User: The target is ammonia monooxygenase: MSGFVRLSPVLERSGDKIFFECPGCQMLHGINVESDAYPRWTWNGSVDRPTFQPSVLVRYPWRLLASGEREQVTCHSFVTDGRIQFLDDCTHALAGQTVDLPELES

The starting nanobody is: EVQLVESGGGVVQPGRSLRLSCAASGFAFSSTALHWVRQAPGKGLEWIGNIKTSGTITYNPSLKSLVTISRDDSTNTLYLQMNSLRAEDTAIYYCARRIFANFDGGYWGKGTLVTVSS

This is the structural model for those sequences.
């Protein structure tokens, strides 16, 4: 595993990506802020109250629901001023809610 | 160095229960969240759930009725209890730490194979 450099209670860096914990997915989201990779995000440079643009969209493989329907597993959010706003197309329990970014665990 | 070693997999008949273990070393076990993830043959990775340092457990809603996650900090061991196993539960089961949402990073064990077959 490549090493992580803690930038603040809510952000860390590994390689060319900035990572935060998503309280909706319960996983780390890594975003590329370097100029030559796609997809790329604009970062306000704040480690304590980050803003990233555009939205962060993560799609997981389809899952089969108990009803027999297939569902695209989606986490879609805006990270603004240290808060994460989940859009209504999220398939997790925080869809439509805005919360503070959680502190990273060791 | 971080190590995660899963065990307890094998061939089991449908309807039976199985408990998987994950032995952890190389990090402060009690200071980190730990995850279970599985991959069925020909399928993508599917997150099962995690247990945080607070003891809070979160499950994939589609699997919540089938699984129980626990940890024993005195033995640095993470557990996955699976009940009423079905053929679709056939998969390689991984424990992991600090996983990325696209599953392309983090600390992962080698996995343990569970085959549910009559």
């Amino acid at each position: 595993m490549s090493g992580f450099v803690r930038l603040s209670p809510v952000l860390e860096r590994s390689g060319d990506k900035i990572f935060f914990e998503c309280p909706g997915c319960q996983m780390l989201h890594g975003i590329n802020v370097e100029s030559d990779a796609y997809p790329r995000w604009t970062w306000n440079g704040s480690v304590d109250r980050p803003t990233f643009q555009p939205s962060v969209l993560v799609r997981y493989p389809w899952r089969l629901l108990a009803s027999g329907e297939r569902e695209q597993v989606t986490c879609h959010s805006f990270v603004t001023d240290g808060r994460i706003q989940f859009l209504d197309d999220c398939t997790h329990a925080l869809a439509g809610q805005t919360v503070d970014l959680p502190e990273l665990e060791s | 160095e971080v190590q995660l070693v899963e065990s307890g997999g094998g061939v089991v008949q449908p309807g039976r229960s199985l408990r998987l273990s994950c032995a952890a070393s190389g990090f402060a076990f009690s200071s980190t969240a730990l995850h279970w993830v599985r991959q069925a043959p020909g399928k993508g990775l599917e997150w099962i759930g995690n247990i945080k340092t607070s003891g809070t457990i979160t499950y994939n809603p589609s699997l919540k009725s089938l699984v129980t996650i626990s940890r024993d900090d005195s033995t640095n061991t993470l557990y996955l209890q699976m009940n009423s196993l079905r053929a679709e539960d056939t998969a390689i089961y991984y424990c992991a730490r600090r996983i990325f949402a696209n599953f392309d990073g983090g600390y992962w064990g080698k996995g343990t194979l569970v085959t549910v077959s009559s």

How does it sit on the target?

Reply: All structures and binding outcomes here are computed, and none is confirmed by measurement. Numbering runs sequentially along each chain, not by an antibody scheme, and residues are the nanobody's unless marked as the target's.

In CDR3, Ile99 and Ala101 pair their backbones with that of target Leu28, while Phe100 rests against target Phe4, Phe19 and Leu28. CDR1 meets the target's terminal residues, Glu105 and Ser106, and framework Trp47 covers target Gln26 and Met27.

User: In CDR2, Lys52 forms a salt bridge with target Glu21. What does Lys52 to Ile do?

Reply: Predicted affinity falls, so the start remains the incumbent, the best design so far. The variant cannot be placed reliably, but losing a charged partner for a polar patch is a plausible cause.

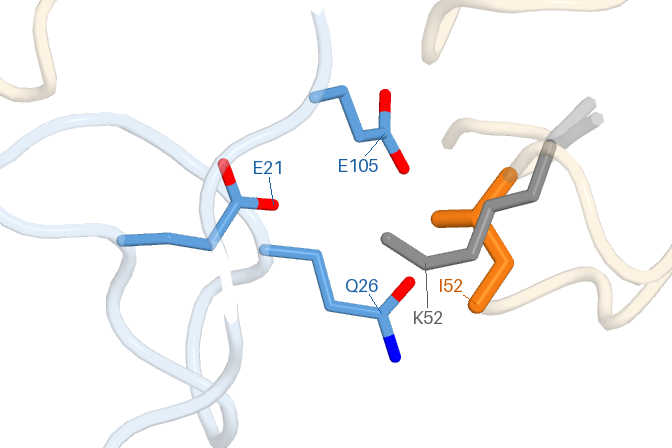
Lys52 to Ile near target Glu21, Gln26 and Glu105, with the old side chain gray, the new one orange and target residues blue. Each close-up shows one of several predicted models, with close polar atoms joined by dashes; some don't hold up in repeat predictions, and the text doesn't count them.

User: His35 in CDR1 only grazes target Gln26. What about His35 to Asn?

Reply: This is a poorer predicted binder than the incumbent. No dependable pose emerges, and so faint an original contact does not explain the loss.

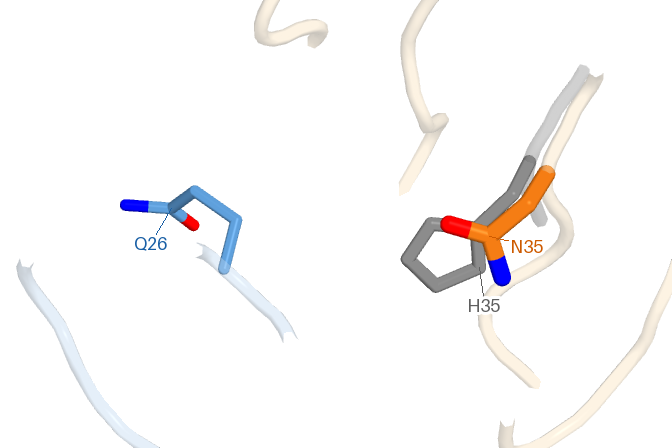
His35 to Asn beside target Gln26.

User: Arg97 in CDR3 hydrogen-bonds to the backbone of target Ser106. How does Arg97 to Lys fare?

Reply: Predicted affinity is about the same, and Arg97 stays. Lysine only brushes target Ser106, suggesting that this hydrogen bond is dispensable, at least when the charge is preserved.

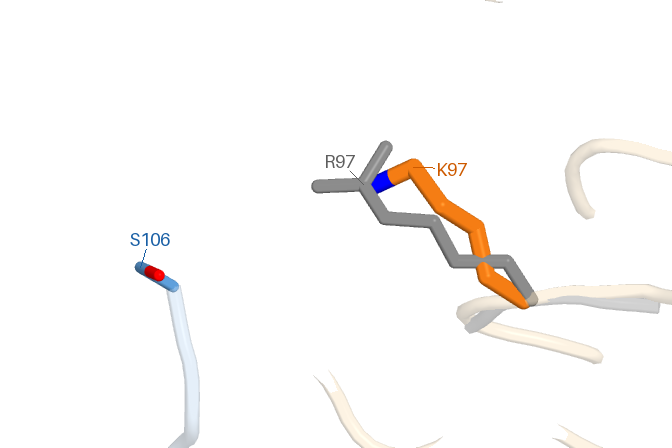
Arg97 to Lys beside target Ser106.

User: Thr32 in CDR1 also bonds to the backbone of target Ser106. What follows from Thr32 to Ala?

Reply: Predicted binding hardly moves, so the incumbent stands. Alanine gives up the bond and lightly touches target Glu105. Its smaller size may offset that loss.

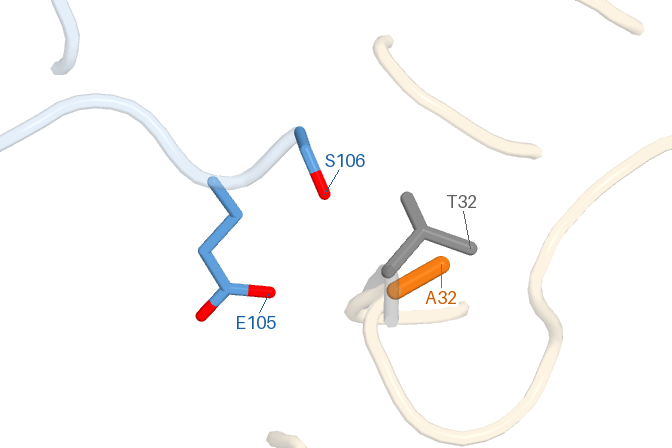
Thr32 to Ala near target Glu105 and Ser106.

User: Thr53 in CDR2 rests against target Glu105. What about Thr53 to Ser?

Reply: Predicted affinity rises, and this becomes the incumbent. Ser53 hydrogen-bonds to target Glu105 through both backbone and side chain. Nearby, Thr32 gains a hydrogen bond to target Ser106, and Ala33 settles against target Glu105. Removing the methyl group probably lets the hydroxyl approach the acid more easily.

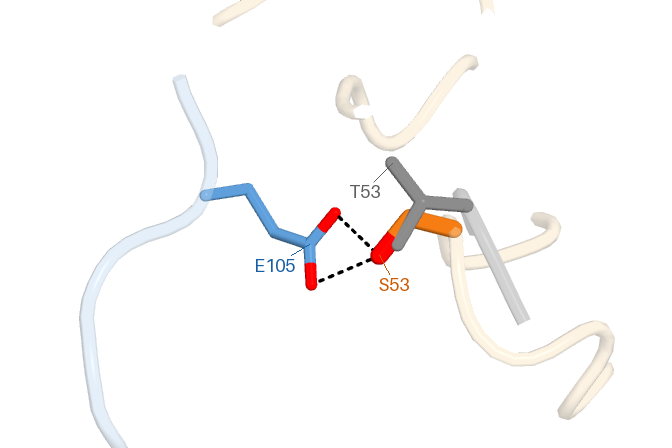
Thr53 to Ser beside target Glu105.

User: Thr32 now bonds to target Ser106 and leans on it. What does Thr32 to Ser do?

Reply: The calculation favors it, so Ser32 is carried forward with Ser53. Serine bonds to the backbone of target Ser106, although Ser31 loses a backbone hydrogen bond to that residue. It may combine the compactness of alanine with the hydroxyl of threonine.

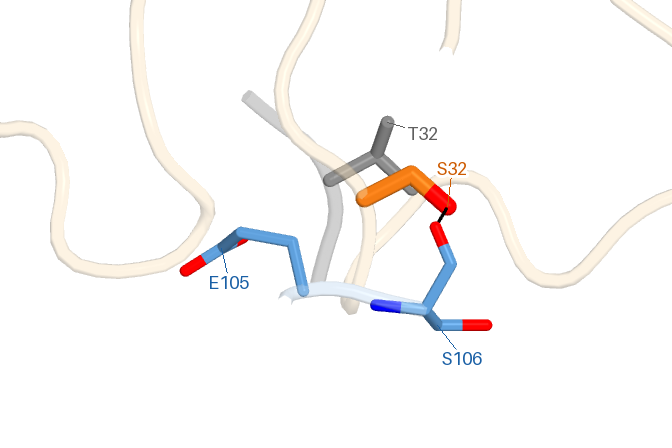
Thr32 to Ser near target Glu105 and Ser106.

User: With that serine bonded to the target's backbone, how does Ser32 to Tyr compare?

Reply: Predicted binding is much weaker, and serine stays. Tyrosine lies against target Ser106 without the hydrogen bond. Ser31 and Arg97 lose bonds to that residue's backbone, and Ala33 loses its packing with target Glu105. The ring probably crowds the target's tail.

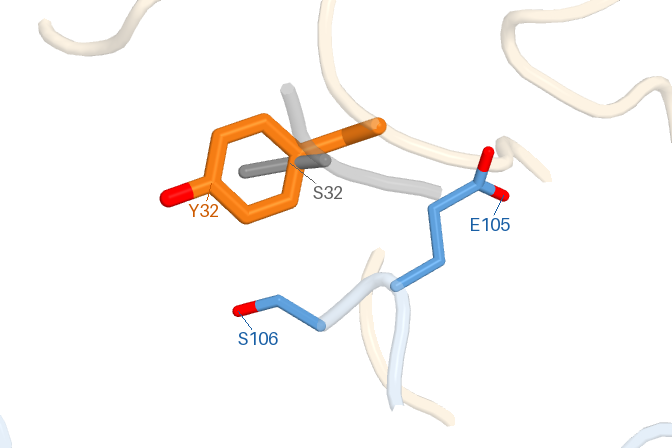
Ser32 to Tyr near target Glu105 and Ser106.

User: Asn102 in CDR3 has no lasting contact with the target. What happens with Asn102 to Gly?

Reply: The result is a better predicted binder and the new incumbent. Glycine itself only skims target Tyr60, but neighboring Phe103 now packs against that ring. Glycine's small size or backbone freedom may let the loop settle closer.

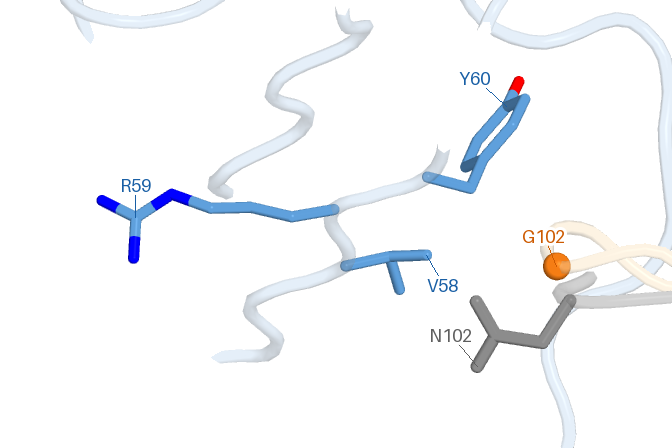
Asn102 to Gly near target Val58, Arg59 and Tyr60.

User: His35 still just reaches target Gln26. What about His35 to Gln?

Reply: Predicted affinity falls sharply, and the change is dropped. There is no trustworthy pose to inspect. Histidine may support the nanobody's own binding surface in a way that neither amide side chain can.

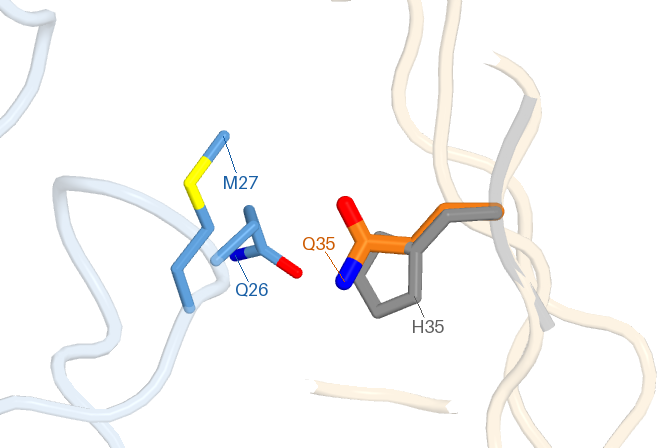
His35 to Gln, laid onto the earlier design's pose, near target Gln26 and Met27.

User: Ile99 sits against target Met27 and pairs with the backbone of target Leu28. What does Ile99 to Leu do?

Reply: Predicted affinity is essentially unchanged, so Ile99 stays. Leucine keeps both contacts, though Arg98 loses its hydrogen bond to the backbone of target Glu105. Either aliphatic shape seems to suit the target's methionine.

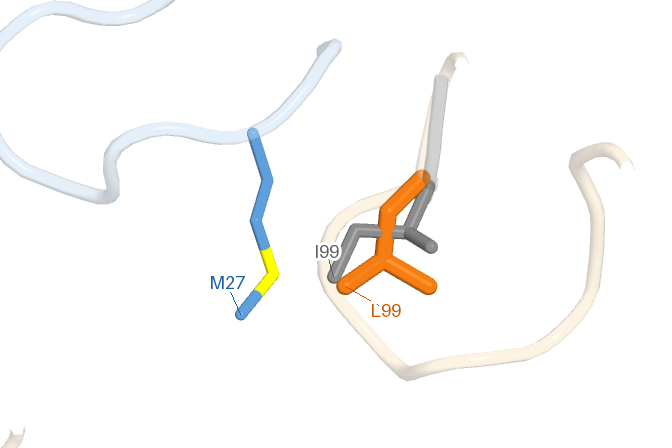
Ile99 to Leu beside target Met27.

User: How does His35 to Asn fare in the present incumbent, where histidine grazes target Gln26?

Reply: It is strongly disfavored by the calculation, and His35 stays. Asparagine keeps the faint contact and Ser31 gains a hydrogen bond to target Ser106. In the framework, however, Lys43 loses its packing with target Leu64, as do Trp47 and Asn60 with target Trp62. This fits an indirect, structural role for histidine.

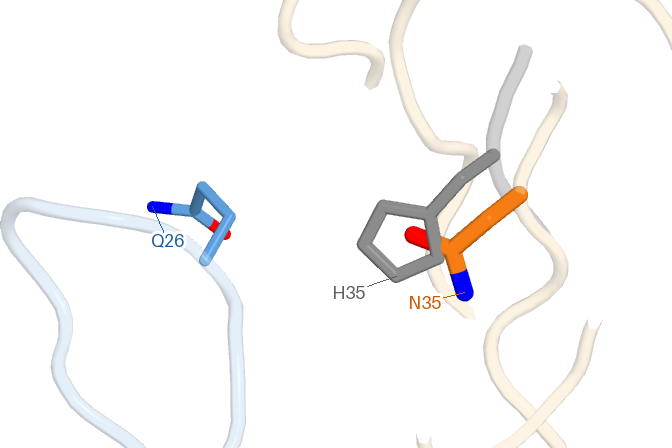
His35 to Asn beside target Gln26.

User: Arg98 in CDR3 forms a salt bridge with target Glu12, touches target Phe4 and bonds to the backbone of target Glu105, while lying near the like charge of target Arg6. What about Arg98 to Trp?

Reply: Predicted affinity is far lower, and the incumbent holds. The variant's placement is uncertain. Tryptophan cannot form the salt bridge, and its rigid ring may fit poorly.

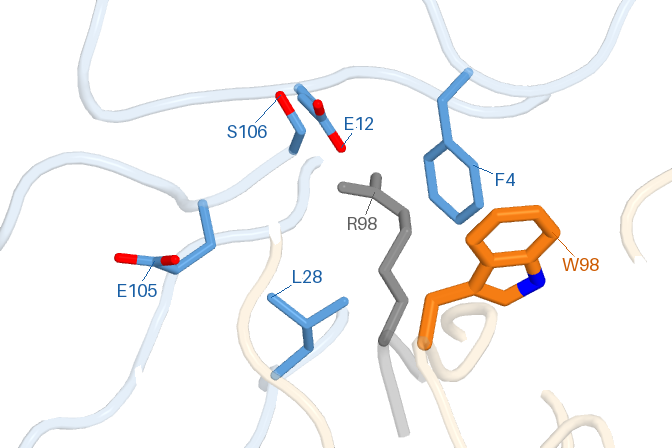
Arg98 to Trp, laid onto the earlier design's pose, among target Phe4, Glu12, Leu28, Glu105 and Ser106.

User: Ser53 holds target Glu105 through backbone and hydroxyl. How does the step from Ser53 to Asn go?

Reply: It gives a much poorer predicted binder and is not kept. Asparagine makes no persistent target contact, Ser31 loses its backbone pairing with target Ser106, and Ala33 no longer packs against target Glu105. Polarity alone seems insufficient, perhaps because the amide is too large.

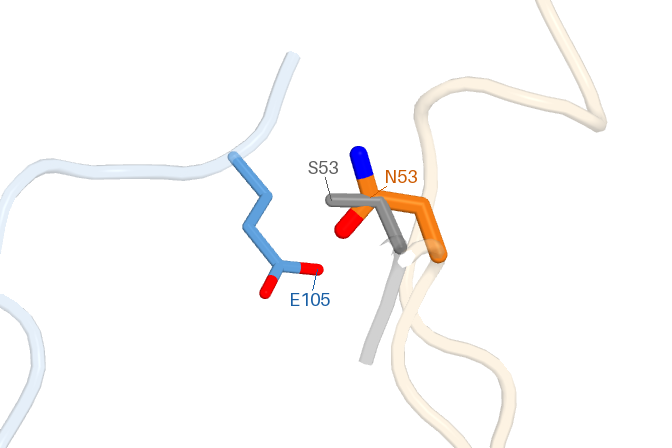
Ser53 to Asn beside target Glu105.

User: What about Arg98 to Met, replacing the side chain that links target Glu12, Phe4 and Glu105?

Reply: Predicted binding is far weaker, so arginine stays. No reliable pose is available. Methionine is flexible but, like tryptophan, uncharged, which suggests that arginine's polar contacts outweigh any repulsion from target Arg6.

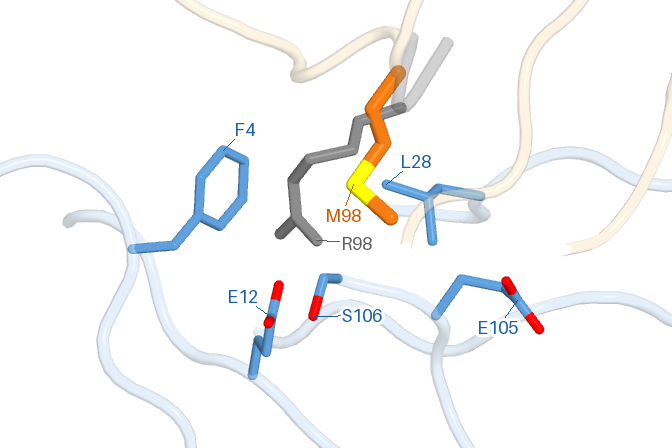
Arg98 to Met, laid onto the earlier design's pose, among target Phe4, Glu12, Leu28, Glu105 and Ser106.

User: Ser32 bonds to the backbone of target Ser106. What does Ser32 to Arg do?

Reply: Predicted affinity falls steeply, leaving the incumbent in place. Arginine keeps the bond and leans on target Ser106, while Asn50 gains packing with target Gln26 and Arg98 with target Leu28. However, Ser31 loses its backbone pairing with target Ser106, and packing is lost between Glu46 and target Arg63 and between Trp47 and target Trp62. As with tyrosine, bulk here probably displaces other contacts.

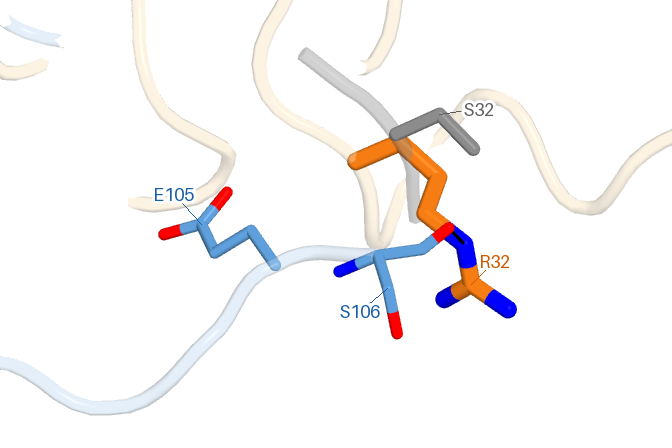
Ser32 to Arg near target Glu105 and Ser106.

User: And Ser53 to Met, at the serine that bonds to target Glu105?

Reply: The calculation heavily disfavors it, and Ser53 stays. Methionine finds no stable partner. Ser31 loses its backbone pairing with target Ser106, Ala33 its packing with target Glu105, and Lys43 its contact with target Leu64. A long nonpolar chain seems ill suited to this close approach to an acid.

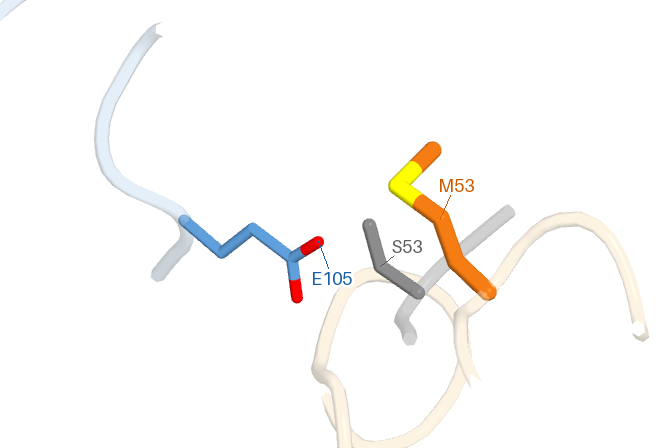
Ser53 to Met beside target Glu105.

User: Which design is best overall?

Reply: It combines Thr53 to Ser, Thr32 to Ser and Asn102 to Gly: EVQLVESGGGVVQPGRSLRLSCAASGFAFSSSALHWVRQAPGKGLEWIGNIKSSGTITYNPSLKSLVTISRDDSTNTLYLQMNSLRAEDTAIYYCARRIFAGFDGGYWGKGTLVTVSS

Its predicted affinity is far higher than the start's, and its interface is modelled with moderate confidence.

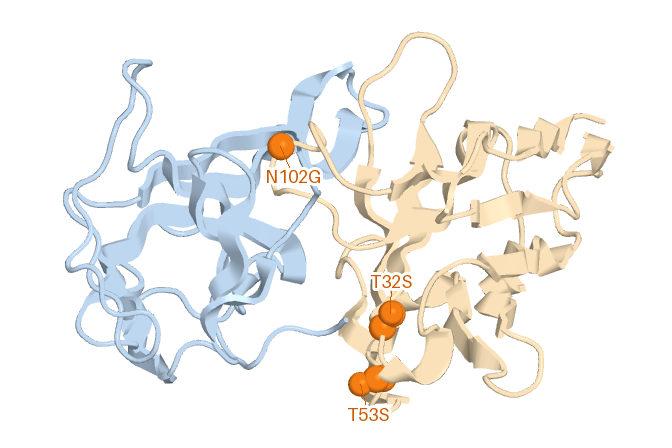
The whole final complex, with the target pale blue, the nanobody pale orange and side chains that differ from the start as orange spheres.

User: What does this target want from a binder?

Reply: The predictions favor a hydrophobic CDR3 paired with the backbone of target Leu28: isoleucine or leucine at 99, with Phe100, Ala101 and Phe103 covering target Phe4, Phe19, Met27 and Tyr60. They also favor glycine at 102, arginine at 98 facing target Glu12, and small hydroxyl side chains at 32 and 53 against the target's tail.

Lysine is preferred to isoleucine at 52, though its partner in the final model is target Gln26. Framework residues, including Trp47, Asn60 and Ser62, extend the interface over target Trp62 and Arg63, but no step tests them directly.

The predictions argue against bulk at 32 or 53, hydrophobic replacements at 52 or 98, and amides in place of His35, despite how little that histidine touches the target.